Student: What should I know about the site in this pair?

Target, a tetratricopeptide repeat protein from Cytophagales: MNTERIKLLEKFIAEDPDDAFSRYALALELSNDDPNKAVTILLALIKDNPQYVPTYYQVGLLLLDQNRLEEAKIILEQGIKTARLQNEHKAATELKQLFEELD

Starting minibinder: SKIDKEIKKAYEKYSKGVETEEQLEKFFKEFDKAVKKLIKKEYGPDDEDDDPEIKAKKKKARRLLNKYAKQLLKEYAKNDPKYGGPPFRNAVQ

The two are predicted to dock like this:
Amino acid sequence: MNTERIKLLEKFIAEDPDDAFSRYALALELSNDDPNKAVTILLALIKDNPQYVPTYYQVGLLLLDQNRLEEAKIILEQGIKTARLQNEHKAATELKQLFEELD
Amino acid sequence: SKIDKEIKKAYEKYSKGVETEEQLEKFFKEFDKAVKKLIKKEYGPDDEDDDPEIKAKKKKARRLLNKYAKQLLKEYAKNDPKYGGPPFRNAVQ
């Protein structure tokens, strides 16, 4: 766990709570040591900014690691649709590949 | 402003060649230290009795510090697999 990076990201979020990147990065810094908190942050980020495509892949991975397969499928399907609507075709392909591993 | 230019120069100096996580952490420490010295030199040490105008100028300079620090972290994240599954880099903004 990178304590100094976490403090920096918390400062960024305090200054700009709508910054999707900083919230996303914070969840990733916590994901190994506190995966439940990372999932909580990423799910809240999806709620607050459903158009931030990177979130779907990471929460999908974390849910899969926790054997929460049905939740992961739902999140990844939402991510695929979102990425395609935004013409983010590489992201859509990556999300689809992960989704197909759950079938 | 004068301090804005000095902060930018410090950013350019310390952000040069940052490619590894160790170098990124060193940048955050050295840039923070350099900007805090610039603020103290220009506006004096932190003081609860600072004039509201001085407080606002210190706050603006600290926001600029955070803006540059975030900018470099975003650039670094584009090339670091740690920040996502492959290829995360094209999704970072």
């Amino acid at each position: 766990m990178n304590t100094e990076r976490i403090k920096l990201l918390e400062k960024f979020i305090a200054e700009d709570p709508d910054d999707a990147f900083s919230r996303y990065a914070l969840a990733l810094e916590l994901s190994n040591d506190d995966p439940n908190k990372a999932v909580t942050i990423l799910l809240a980020l999806i709620k607050d900014n459903p158009q931030y495509v990177p979130t779907y892949y990471q929460v999908g991975l974390l849910l899969l690691d926790q054997n929460r397969l049905e939740e992961a499928k739902i999140i990844l399907e939402q991510g695929i649709k979102t990425a395609r609507l935004q013409n983010e075709h590489k992201a859509a392909t990556e999300l689809k590949q992960l989704f197909e591993e759950l079938d | 402003s004068k301090i804005d230019k000095e902060i930018k120069k410090a950013y350019e100096k310390y952000s040069k060649g940052v490619e590894t996580e160790e170098q990124l952490e060193k940048f955050f420490k050295e840039f923070d230290k350099a900007v805090k010295k610039l603020i103290k030199k220009e506006y004096g040490p932190d003081d609860e009795d600072d004039d509201p105008e001085i407080k606002a100028k210190k706050k603006k300079a600290r926001r600029l510090l955070n803006k540059y620090a975030k900018q470099l972290l975003k650039e670094y994240a584009k090339n670091d697999p740690k920040y996502g599954g492959p290829p995360f880099r094209n999704a970072v903004q």

Tutor: The site is mostly helical. The target offers nonpolar side chains, including Leu8, Phe12, Phe21, Tyr24 and Pro54, among charged ones such as Arg5, Lys11, Glu15, Asp19 and Glu29. Every structure and effect here is computed by a prediction model, with no binding measured. Each round changes the binder and compares it with the reference, the best design so far.

Student: What do Leu73→Trp and Lys74→Leu do in helix 3?

Tutor: Predicted affinity is much lower. Leu73 rests against the target's Arg5 and Phe21, and Trp also reaches Leu9 and Phe12. Position 74 touches that Phe21 either way. Despite new polar contacts elsewhere, the binder's Glu25 and Phe28 lose contacts with the target's Asn2 and Arg5, respectively. The large ring may displace its neighbours, but either change could be responsible.

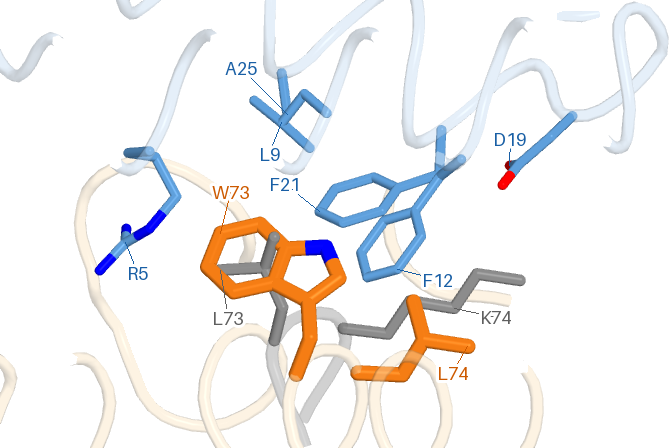
Leu73→Trp and Lys74→Leu, with old side chains gray, new ones orange, and target Arg5, Leu9, Phe12, Asp19, Phe21 and Ala25 blue. These views use one predicted model apiece and draw its polar contacts as dashes; the text counts only contacts that most of the models share.

Student: And Arg63→Lys, in the same helix?

Tutor: Predicted binding is essentially unchanged. Arg lies against the target's Glu15, while Lys only grazes it. The positive charge remains, and the closer contact seems to matter little.

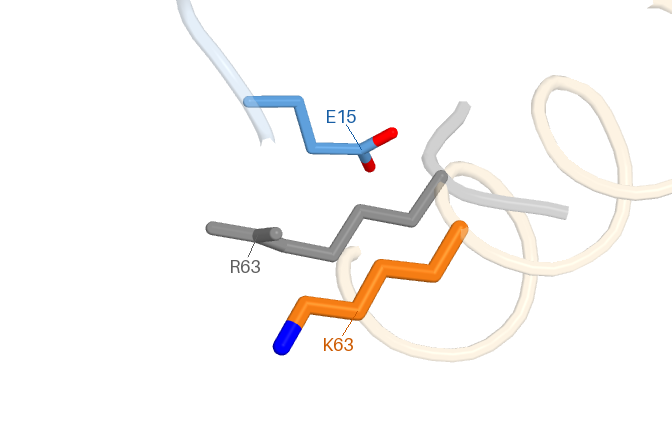
Arg63→Lys with target Glu15.

Student: What about Leu73→Val?

Tutor: It ranks far worse, and the model cannot place the binder reliably. Valine is shorter and branches near the backbone, so it may fail to fill leucine's space by the target's Arg5 and Phe21.

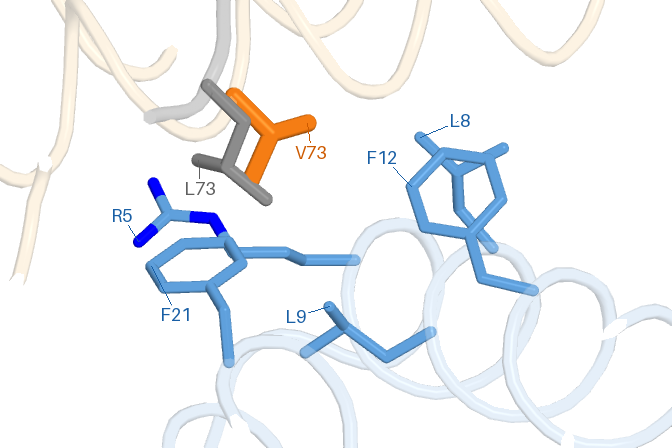
Leu73→Val with target Arg5, Leu8, Leu9, Phe12 and Phe21.

Student: How does Leu24→Val fare in helix 2?

Tutor: It is expected to be a weaker binder. Both side chains merely brush the target's Arg5, so the contacts do not explain the loss.

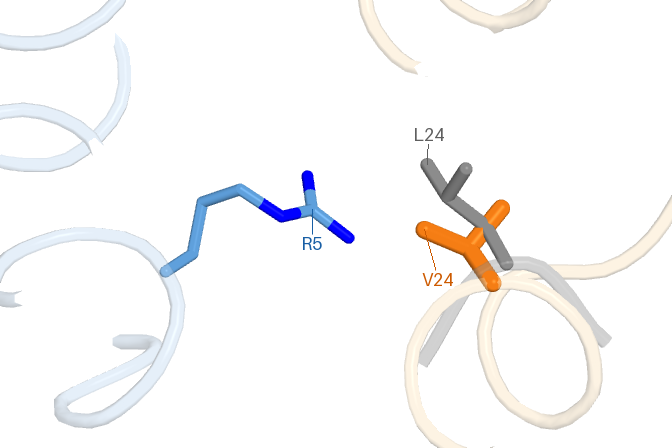
Leu24→Val with target Arg5.

Student: What follows from Lys70→Arg in helix 3 with Pro86→Val in helix 4?

Tutor: Predicted binding is reduced. Arg keeps lysine's salt bridge to the target's Asp19 and its contact with Phe12, but no longer packs against Asp19. Position 86 trades faint contact with the target's Tyr57 and Glu94 for faint contact with Lys90. The binder's Lys74 gains a bridge to Asp19, while its Tyr83 leaves the target's Leu28. Neither change can be singled out.

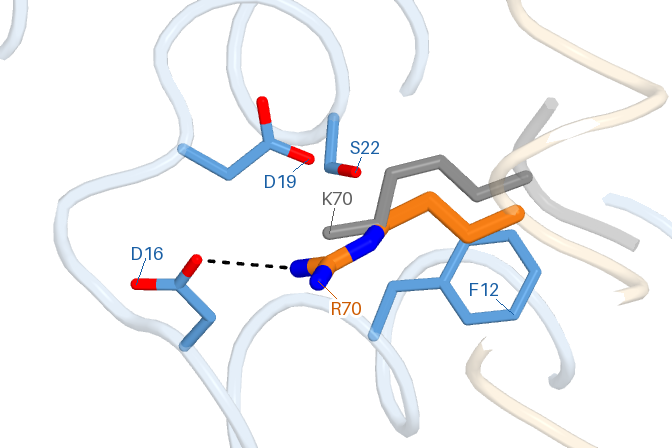
Lys70→Arg with target Phe12, Asp16, Asp19 and Ser22.

Student: What happens with Tyr83→Asn, in the loop before helix 4?

Tutor: Predicted affinity is far lower. Tyr83 hydrogen-bonds to the target's Arg5 and Glu29, makes a backbone hydrogen bond with Tyr24, and lies against Ala25 and Leu28. Asn holds no lasting contact. The binder shifts, its Lys82 loses a salt bridge to Glu29, and its Phe88 and Ala91 leave the target's Pro54. Tyrosine's long, polar-tipped ring probably anchors this region.

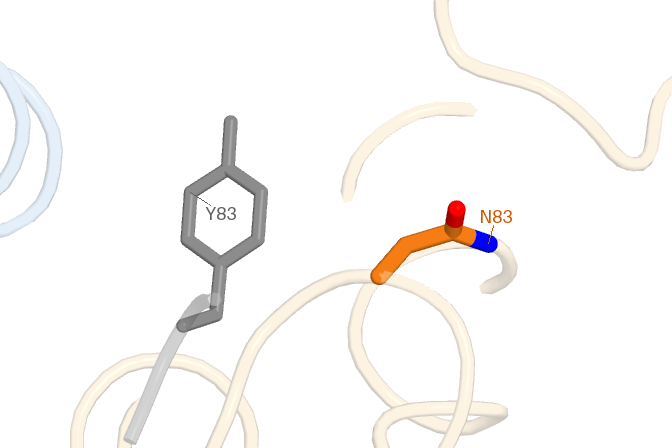
Tyr83→Asn, with the old binder laid onto the new pose and no target residue close enough to draw.

Student: And Glu25→Leu, in helix 2?

Tutor: This ranks much worse. Glu25 forms a salt bridge with the target's Arg5 and a hydrogen bond with Asn2. Leucine's hydrocarbon side chain can make neither and finds no stable contact. The binder's Phe28, Tyr83 and Phe88 also lose contacts, suggesting that the charge pair helps seat the wider interface.

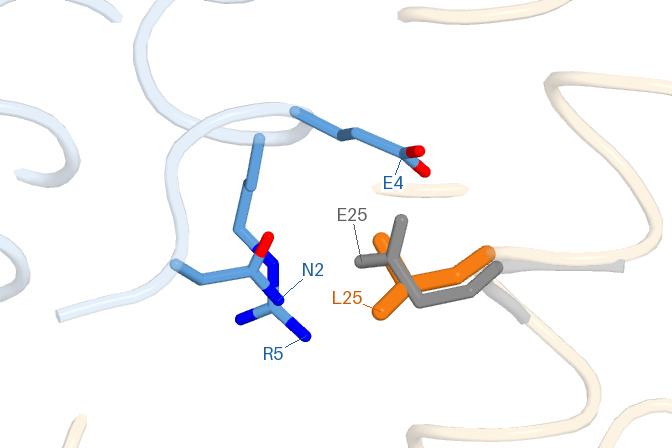
Glu25→Leu with target Asn2, Glu4 and Arg5.

Student: What does Ala69→Gln do in helix 3?

Tutor: Predicted binding is improved, and this design becomes the reference. Gln keeps alanine's contact with the target's Phe12 and adds a hydrogen bond to Lys11, as does the binder's nearby Asn66. A longer side chain ending in an amide seems to suit a spot where an aromatic ring adjoins a charged group.

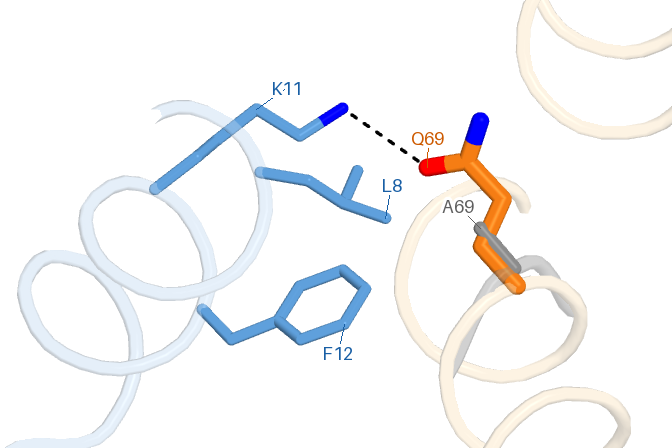
Ala69→Gln with target Leu8, Lys11 and Phe12.

Student: From there, what about Phe28→Met in helix 2 with Gln69→His?

Tutor: That design is expected to be a much weaker binder. Phe28 lies against the target's Arg5 and Leu8, and Met retains only Leu8. His touches the target's Leu8 and Phe12 but lacks the hydrogen bond to Lys11. The binder's Arg63 also leaves the target's Glu15. Either change could account for the drop.

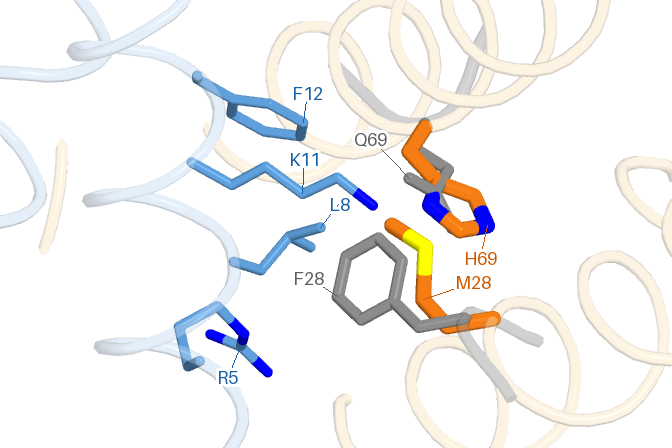
Gln69→His and Phe28→Met with target Arg5, Leu8, Lys11 and Phe12.

Student: How does Tyr76→Trp in helix 3 compare?

Tutor: It ranks about the same, so Tyr stays. Tyr has no persistent target contact, and Trp just skims the target's Arg5. A hydrogen bond appears between binder Asn90 and target Glu94, without evident benefit.

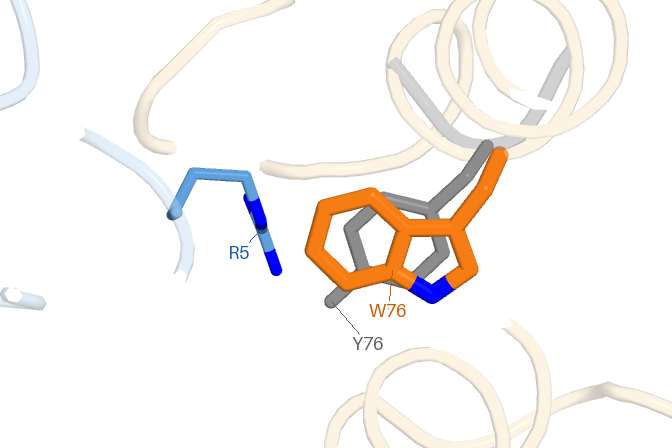
Tyr76→Trp with target Arg5.

Student: And Pro86→Ala?

Tutor: Predicted affinity is about level. Neither residue settles against the target, and proline's rigid ring appears dispensable here.

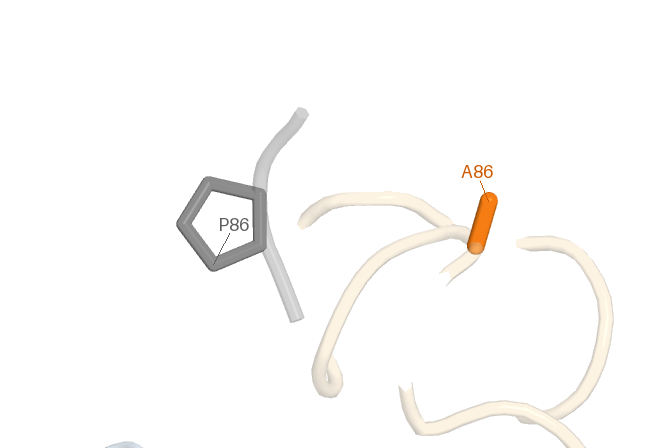
Pro86→Ala, with the old binder laid onto the new pose and no target residue near enough to show.

Student: What comes of Arg62→Ile in helix 3?

Tutor: Predicted binding is essentially unchanged, and the reference stands. Arg has no regular partner on the target, and Ile scarcely reaches its Glu15. This position probably lies too far out for its charge to matter much.

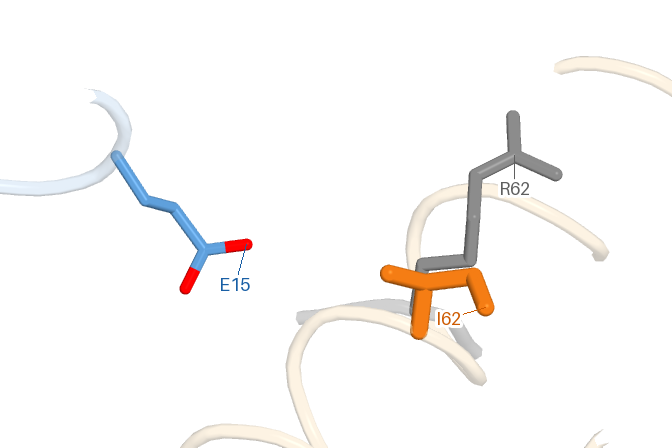
Arg62→Ile with target Glu15.

Student: What about Gln69→His with Lys82→Glu in the loop?

Tutor: Predicted binding is greatly reduced. His keeps the target's Phe12 but again loses the bond to Lys11. Lys82 lightly touches the target's Leu28 and Glu29 in the reference, whereas Glu stays clear, perhaps repelled by Glu29. The binder's Phe28 and Tyr83 both lose contacts with the target's Arg5. His69 appears in both this pair and the earlier one, which makes it suspect, but it is never tested alone.

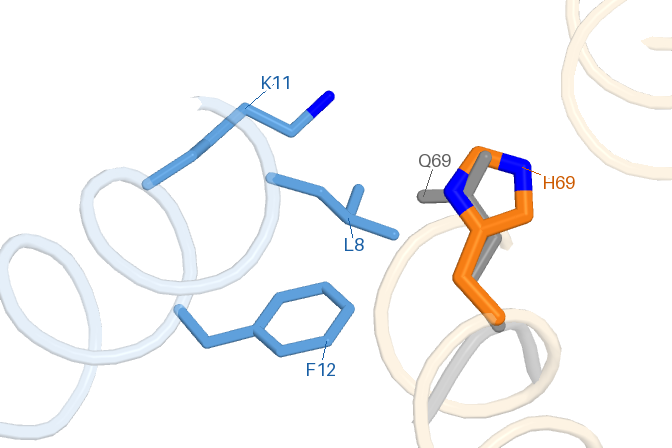
Gln69→His with target Leu8, Lys11 and Phe12.

Student: How does Phe28→Tyr turn out?

Tutor: Predicted affinity is much lower. Like Met, Tyr keeps the target's Leu8 and loses Arg5. The binder's Tyr83 also loses its backbone bond to the target's Tyr24, and new contacts from helix 4 do not compensate. The site seems to need phenylalanine's particular shape, perhaps with no room for a hydroxyl.

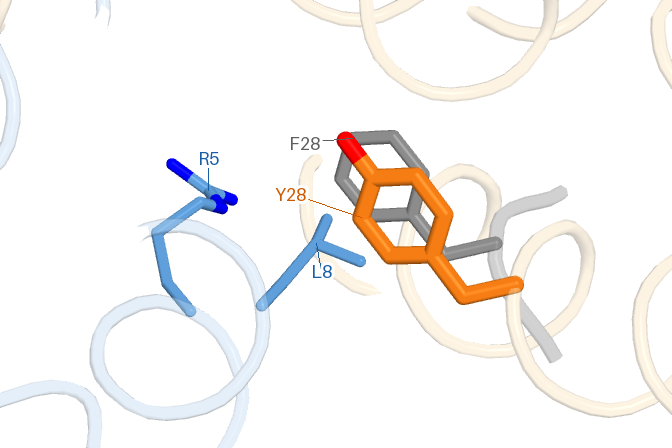
Phe28→Tyr with target Arg5 and Leu8.

Student: And Glu25→Tyr with Leu73→Met?

Tutor: The pair ranks far worse, with no trustworthy arrangement of the complex to inspect. Both original residues meet the target's Arg5. Losing glutamate's charge could be enough, as Leu25 suggests, so the effect of Met73 remains unknown.

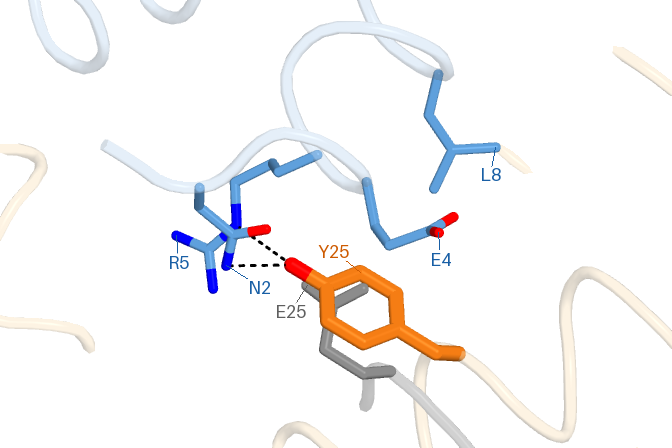
Glu25→Tyr with target Asn2, Glu4, Arg5 and Leu8.

Student: What does Leu73→Ala do?

Tutor: It is expected to be a far weaker binder, and its position on the target is uncertain. A methyl group probably cannot span the space between the target's Arg5 and Phe21. Together with Val, this suggests that hydrophobicity needs the right size and shape here.

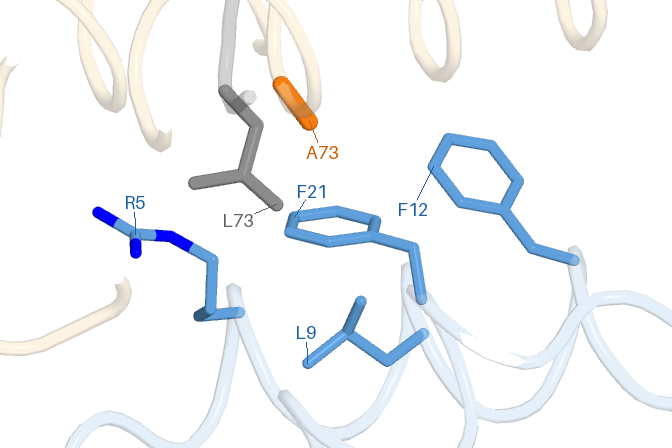
Leu73→Ala with target Arg5, Leu9, Phe12 and Phe21.

Student: What about Asn66→Gln in helix 3 with Phe88→Tyr in helix 4?

Tutor: Predicted affinity is higher, making this the new reference. Phe88 touches the target in the starting design but has no consistent contact once Gln69 is present. Tyr88 nestles against the target's Phe21, Tyr24 and Pro54. Nearby, binder Asn90 gains a hydrogen bond to target Glu94, and binder Ala91 meets target Val53.

Gln66 keeps the target's Phe12 but gives up asparagine's hydrogen bonds to Lys11 and Glu15, and the binder's Gln69 loses its Lys11 bond too. Better packing around helix 4 may outweigh those losses, though the two changes are not separated.

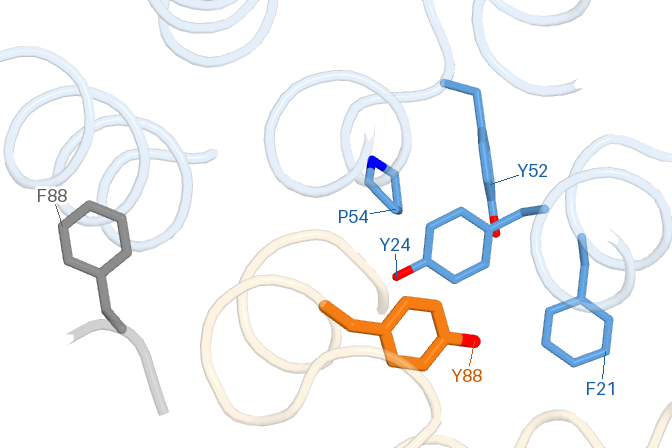
Phe88→Tyr with target Phe21, Tyr24, Tyr52 and Pro54, the old binder laid onto the new pose.

Student: Which design comes out best overall?

Tutor: The one carrying Ala69→Gln, Asn66→Gln and Phe88→Tyr. It ranks better than the start, and its interface is predicted with confidence.

Final minibinder: SKIDKEIKKAYEKYSKGVETEEQLEKFFKEFDKAVKKLIKKEYGPDDEDDDPEIKAKKKKARRLLQKYQKQLLKEYAKNDPKYGGPPYRNAVQ

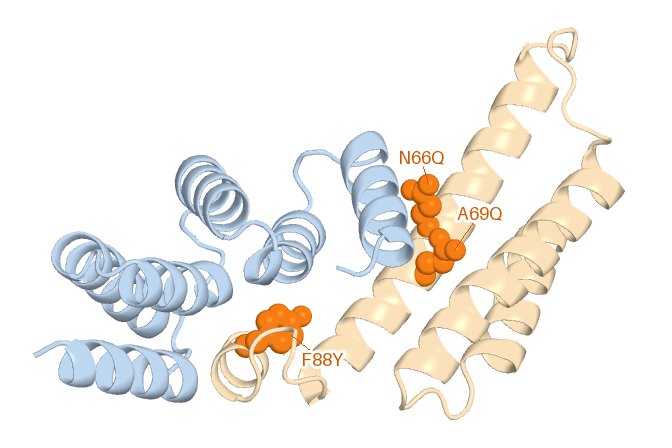
The whole final complex, with the target pale blue, the binder pale orange and side chains that differ from the start as orange spheres.

Student: So what does this target want from a binder?

Tutor: The predictions favor surrounding the target's Arg5 with binder acids at 21 and 25, close packing from Phe28 and Leu73, and a hydrogen bond from Tyr83, which also reaches the target's Glu29 and Leu28.

At the target's Phe12, they favor Gln over Ala at binder position 69, although its bond to Lys11 does not survive in the best design. Binder Lys70 lies against the same ring and pairs with the target's Asp19. Gln66 and Tyr88 are favored as a pair, with the tyrosine covering the target's Phe21, Tyr24 and Pro54.

They argue against shrinking the binder's Leu24, Leu73 or Tyr83, removing the charge at 25, or adding a hydroxyl to Phe28. Trp73, His69 and Glu82 call for caution, on evidence from paired changes only. Binder positions 62, 63, 76 and 86 tolerate Ile, Lys, Trp and Ala, respectively, with no predicted gain.